User: The target is a Bacillales peptide-methionine (S)-S-oxide reductase: MDTVTFGMGCFWGPESRFGYHPGVIRTRVGYAGGKEGQPTSKNTLDYTEALHIQYDSNLLSLDQILTQFFEQHNTTRAPRSIKYRSVLFYQSEEQKEKMLQKVEHIKQFHGRCYTSVEPLDAFYQAEIRHQKYYLQRWKPVYETWQQLEGKEYLVDSTLAARLNGISKDCGSLQELMLEFSDSGYHTLWSVIEEVLKETKNPAREACDKVCKSK
The starting design is a 70-residue minibinder: MTPLELMQALLRGFDPNAPNAEERLKAKVEAFMAEYGAQMTEEERYDVEDAYRDYVHTSVDPDWYSPRWQ
How does it sit?

Expert: Mainly through its third helix. Binder Asp50, Arg53 and Asp54 surround target Trp12, while binder His57 and Tyr65 meet target Cys10. Binder Asp61 and Trp64 engage the target loop bearing Arg77 and Arg80. All structures and binding effects here are computed, not measured. Each round tests swaps in the binder against the best design so far, the reference.

User: Is the Arg53Glu variant a stronger binder?

Expert: No, it's predicted to be weaker. Binder Arg53 lies against target Trp12 and forms a salt bridge with target Glu49. Glutamate could repel that partner, though the variant has no reliable pose to check.

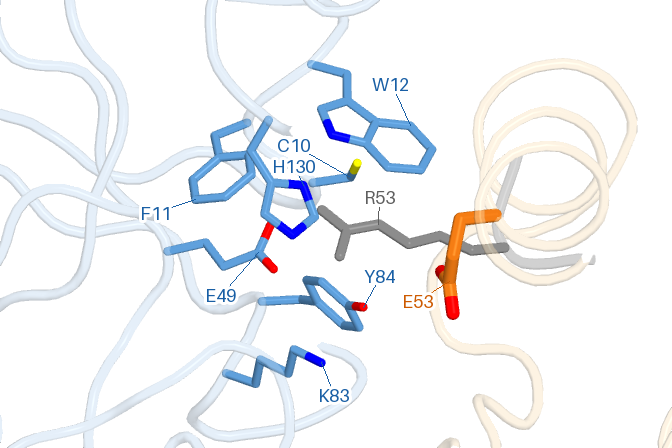
Arg53Glu overlaid on the earlier pose, with the old side chain gray, the new orange, and target residues, including Trp12 and Glu49, blue. In every panel, a dashed line is a polar contact in that particular model; only those that persist from model to model count as bonds in the text.

User: Would Asp50Glu strengthen the binder's grip?

Expert: No, it weakens the modelled grip. Binder Asp50 bridges to target Arg129 and Arg137 beside target Trp12 and Tyr133. Glutamate keeps the charge, so its extra length may be the problem, but its placement is uncertain.

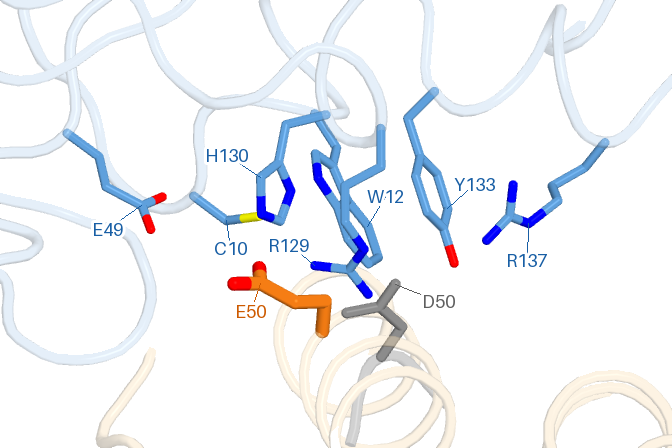
Asp50Glu with target Trp12, Arg129, Tyr133 and Arg137.

User: True or false: with Arg53Phe, predicted binding differs from the reference.

Expert: True, it's expected to bind less well. No dependable pose emerges. A ring could cover target Trp12 but cannot replace the salt bridge to target Glu49, suggesting that the positive charge matters.

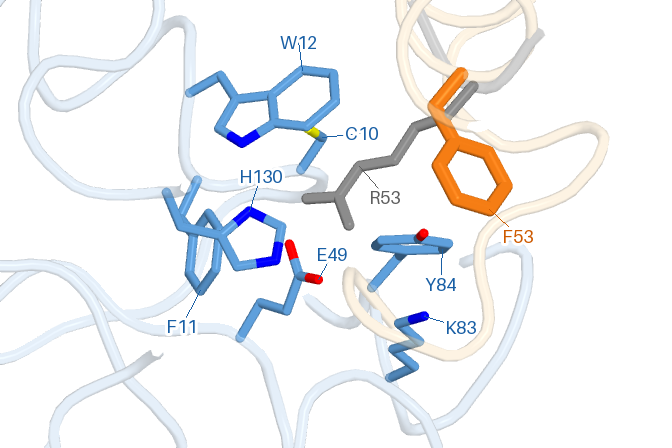
Arg53Phe overlaid on the earlier pose, with target Trp12 and Glu49.

User: Can you tell me whether Pro67Leu improves or worsens binding?

Expert: Neither; the prediction is neutral. This loop proline only grazes target Glu71, Gln72 and His73, and leucine finds no lasting partner. The binder shifts, its Asp63 pairing with target Arg77 as its Trp64 leaves target Pro79. The starting design remains the reference.

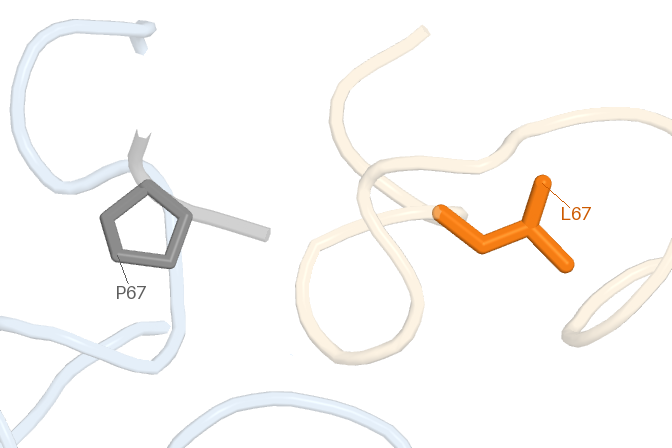
Pro67Leu, with the old binder overlaid on the new pose.

User: Is the Tyr46Gln variant a stronger binder?

Expert: Yes, it's predicted to be stronger, and becomes the reference. On helix 3, tyrosine rests against target Lys42 and Arg129; glutamine keeps only the latter. Farther along, binder Trp64 gains target Ser86, and binder Tyr65 reaches target His73 and the Met8 backbone. Removing the ring may let the helix settle better.

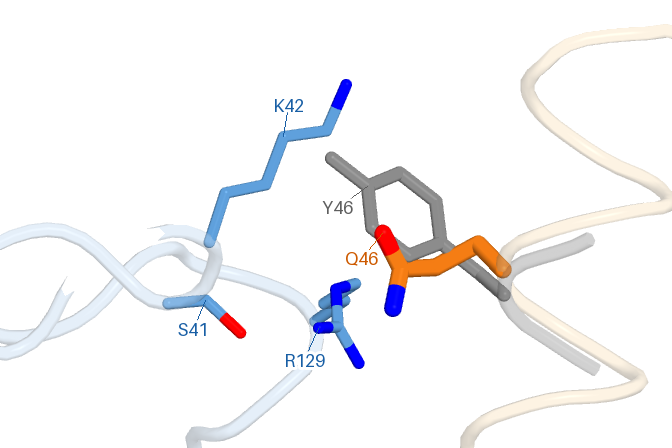
Tyr46Gln with target Lys42 and Arg129.

User: Would Tyr36His+Pro62Arg strengthen the grip?

Expert: Yes, it greatly strengthens computed binding, and both swaps carry forward. Neither position holds a target contact before or after. Binder Gln46 gains a hydrogen bond to target Arg129, and binder Arg68 and Trp69 settle against target Asn74 and Ile106, respectively, while some packing against target His73 goes. Replacing proline might relieve strain in helix 3, but its effect can't be separated from the helix 2 swap.

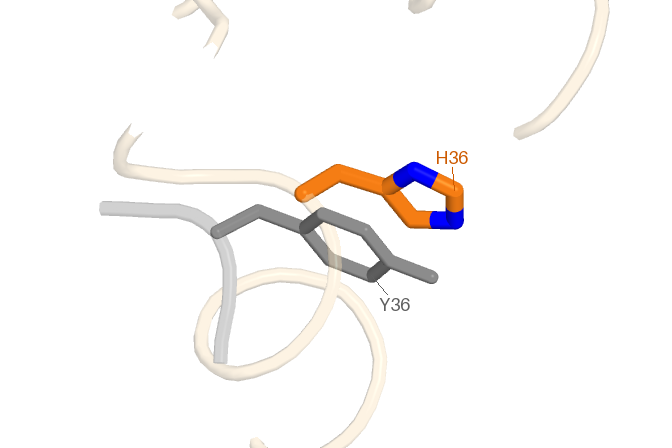
Tyr36His, with no target residue close enough to draw.

User: True or false: with Glu22Tyr+Gln46Asn, predicted binding differs from the reference.

Expert: False; it's expected to bind about as well, so the reference stays. On helix 2, tyrosine trades glutamate's salt bridge with target Arg80 for packing. Asparagine keeps the hydrogen bond to target Arg129 and adds one to target Lys42, while binder Asp54 loses packing. Gains and losses may cancel.

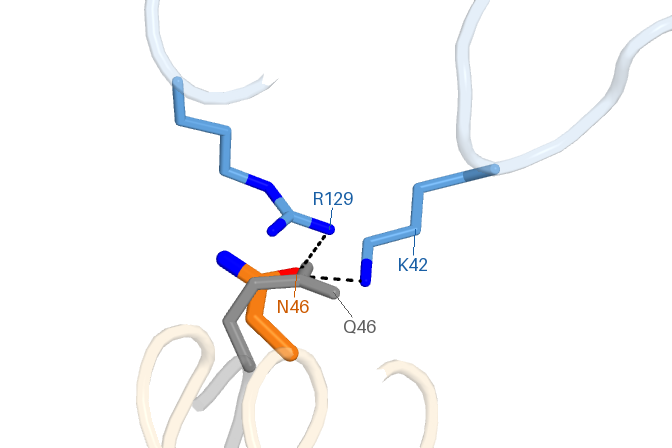
Gln46Asn with target Lys42 and Arg129.

User: Does Glu22Leu+Arg68Leu improve or worsen binding?

Expert: It worsens predicted binding sharply. Binder Leu22 only brushes target Arg80, losing the salt bridge. In the binder's tail, Leu68 still touches target Asn74 but lacks arginine's hydrogen bonds to it and target Thr76. The pose also moves. Both leucines remove polar bonds, so either could be responsible.

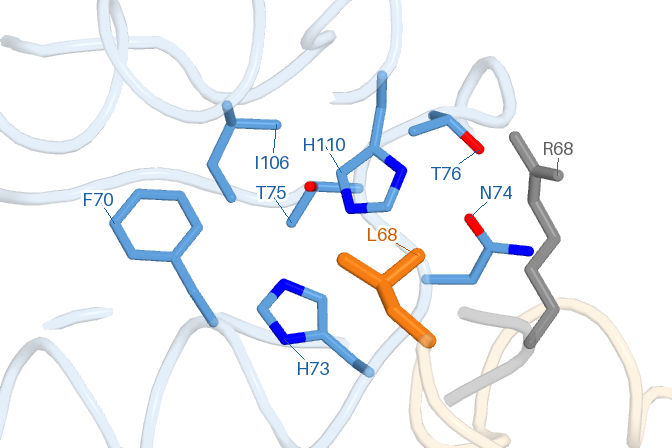
Arg68Leu with target Asn74 and Thr76.

User: Is the His57Gln variant a stronger binder?

Expert: No, it's modelled as weaker. This helix 3 histidine nestles against target Cys10 and Tyr84. Glutamine keeps the former, loses the latter and hydrogen-bonds to target Tyr134. The ring's fit seems worth more than the new bond.

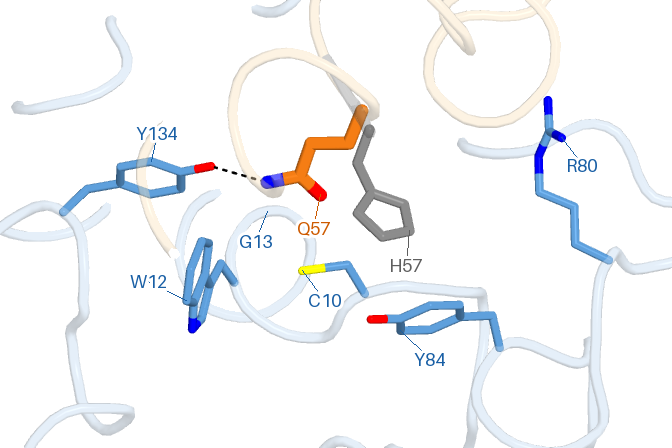
His57Gln with target Cys10, Tyr84 and Tyr134.

User: Would Ser59Thr strengthen the grip?

Expert: Yes, it strengthens predicted binding and joins the reference. Neither residue at this helix 3 position steadily touches the target, and the binder's tail loses packing against target Asn74, Ile106 and His110. The contacts don't explain this gain.

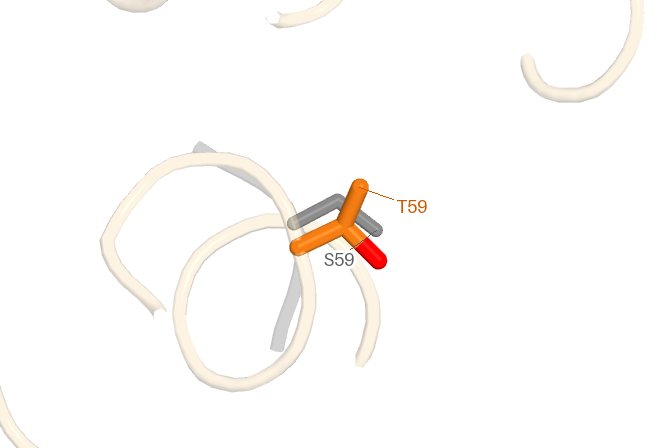
Ser59Thr, with no target residue close enough to draw.

User: True or false: with Gln46Gly+His57Ile, predicted binding differs from the reference.

Expert: True, it's expected to bind far less well. Glycine gives up the hydrogen bond to target Arg129 and may loosen the helix. Isoleucine exchanges target Tyr84 for Trp12, while binder Asp54 loses its hold on target Trp12 and Tyr134. Each swap's share is unknown.

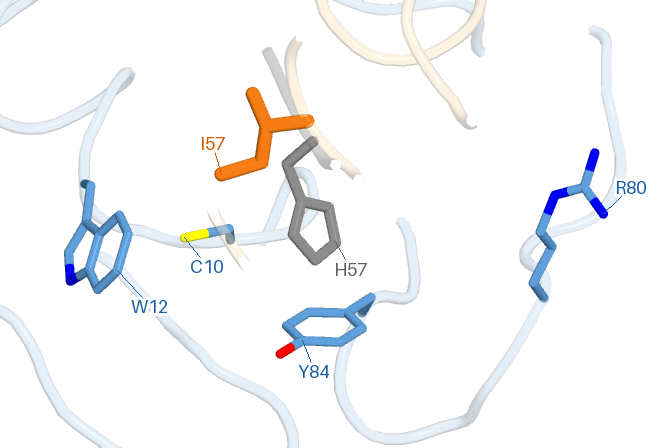
His57Ile with target Cys10, Trp12 and Tyr84.

User: Can you tell me whether Glu22Gln+His57Met improves or worsens binding?

Expert: Worsens it, in the prediction. Glutamine hydrogen-bonds to target Arg80 but lacks the charge for a salt bridge. Methionine touches target Cys10 and Trp12 but misses Tyr84, as the other replacements for histidine do. Either loss could matter.

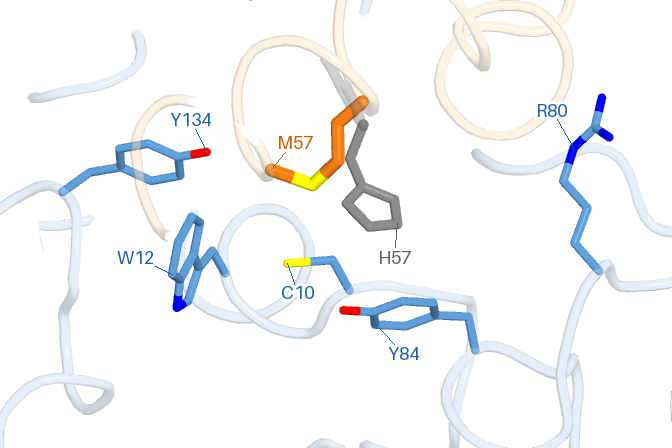
His57Met with target Cys10, Trp12 and Tyr84.

User: Is the Trp64Leu variant a stronger binder?

Expert: No, it's predicted to be much weaker. Near the end of helix 3, tryptophan fits among target Met8, His73, Arg77, Pro79 and Ser86 and hydrogen-bonds to that methionine's backbone. Leucine retains only packing with target Arg77 and a backbone bond to target Asn74. The binder shifts, and its Asp61 loses the bridge to target Arg77. Leucine is probably too small for this pocket.

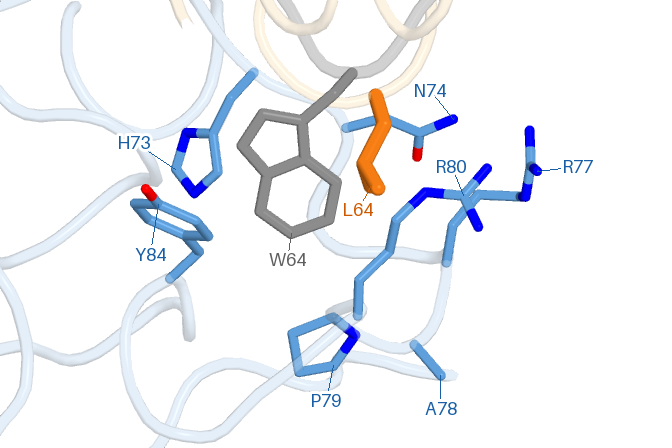
Trp64Leu with target His73, Asn74, Arg77 and Pro79.

User: Would Glu42Asp+Asp54Asn strengthen the grip?

Expert: No, it greatly weakens the computed grip. Binder Glu42, on helix 3, forms a salt bridge with target Lys42, which the shorter aspartate apparently cannot reach. Binder Asn54 keeps the hydrogen bond to target Tyr134 but stops packing against it and target Trp12. The two effects can't be separated.

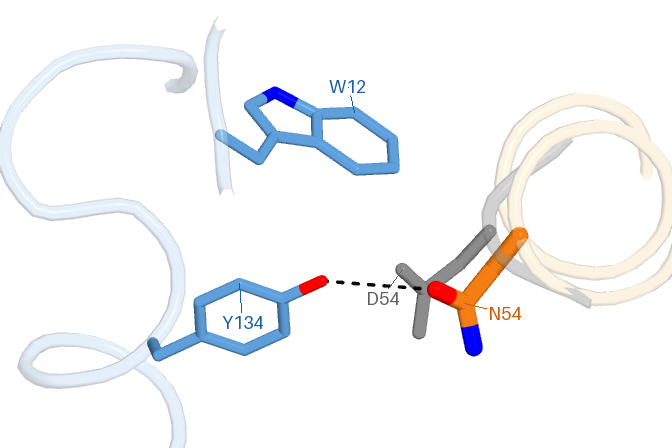
Asp54Asn with target Trp12 and Tyr134.

User: True or false: with Gln46Ser+Asp61Gln, predicted binding differs from the reference.

Expert: True, it's expected to bind much less well. Serine still hydrogen-bonds to target Arg129 but no longer lies against it. Binder Gln61 replaces salt bridges to target Arg77 and Arg80 with hydrogen bonds. The pose changes, and binder Trp64 loses target Asn74 and Arg77. The missing charge is a plausible cause, though serine may contribute.

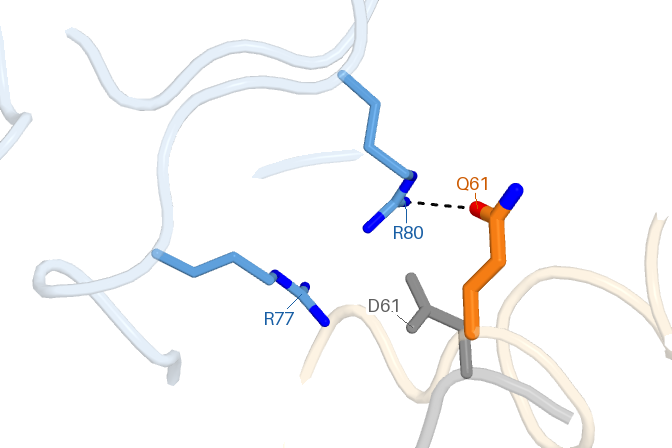
Asp61Gln with target Arg77 and Arg80.

User: Does Arg53Glu improve or worsen binding on the current reference?

Expert: It worsens predicted binding here too. Glutamate stays against target Trp12, but the bridge to target Glu49 disappears, as does binder Asp50's bridge to target Arg137. That again suggests a preference for positive charge, despite target Lys83 nearby.

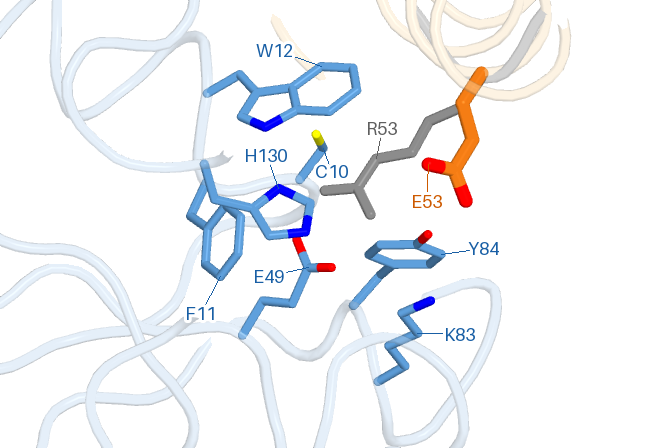
Arg53Glu with target Trp12, Glu49 and Lys83.

User: Is the Val56Trp variant a stronger binder?

Expert: No, it's predicted to bind about as well, and isn't kept. Both side chains merely skim target Arg80 from helix 3, so the added bulk seems to find little use. Binder Asp61 gains packing with that arginine, while binder Trp64 loses packing with target Met8.

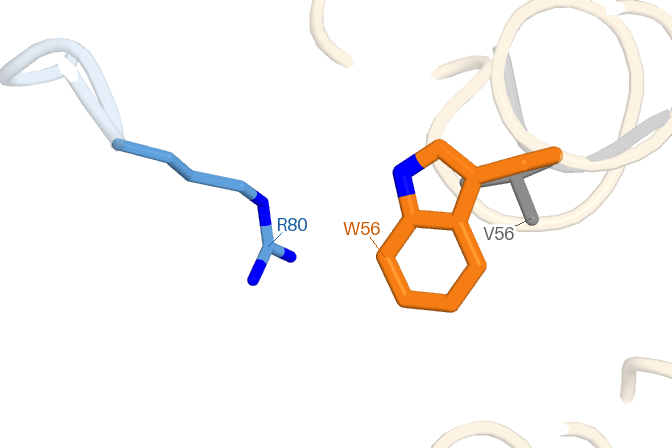
Val56Trp with target Arg80.

User: Which design comes out best?

Expert: The one carrying Tyr36His+Tyr46Gln+Ser59Thr+Pro62Arg, with a confidently modelled interface and far better predicted binding than the start: MTPLELMQALLRGFDPNAPNAEERLKAKVEAFMAEHGAQMTEEERQDVEDAYRDYVHTTVDRDWYSPRWQ

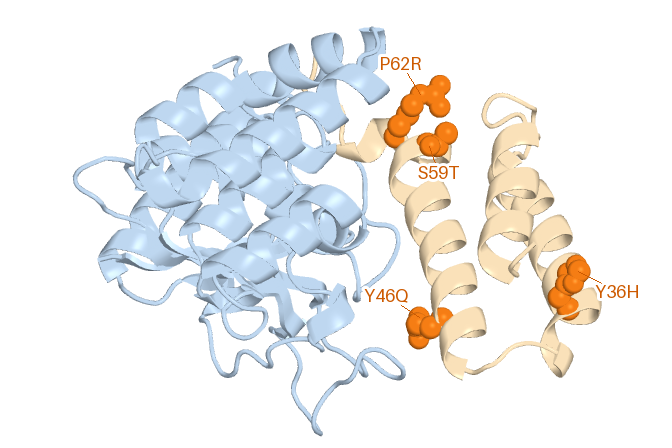
The final complex, with the target pale blue, the binder pale orange and the changed side chains as orange spheres.

User: What does this target want from a binder?

Expert: The predictions favor a helix that complements the target's charges. Binder Asp50 faces target Arg129 and Arg137, and binder Arg53 pairs with target Glu49. Acids at binder positions 22, 42, 54 and 61 also look useful, though that evidence comes from paired swaps, and one neutral pair includes Tyr22.

For packing, they favor the binder's large Trp64 in its pocket and its His57 ring against target Cys10 and Tyr84. Binder position 46 does better with glutamine than tyrosine. Away from direct contact, binder Thr59 and the His36 and Arg62 pair help for unclear reasons.

In the binder, the predictions argue against lengthening Asp50, removing Arg53's positive charge, replacing His57's ring, shrinking Trp64, or stripping the polar groups from positions 22 and 68 together.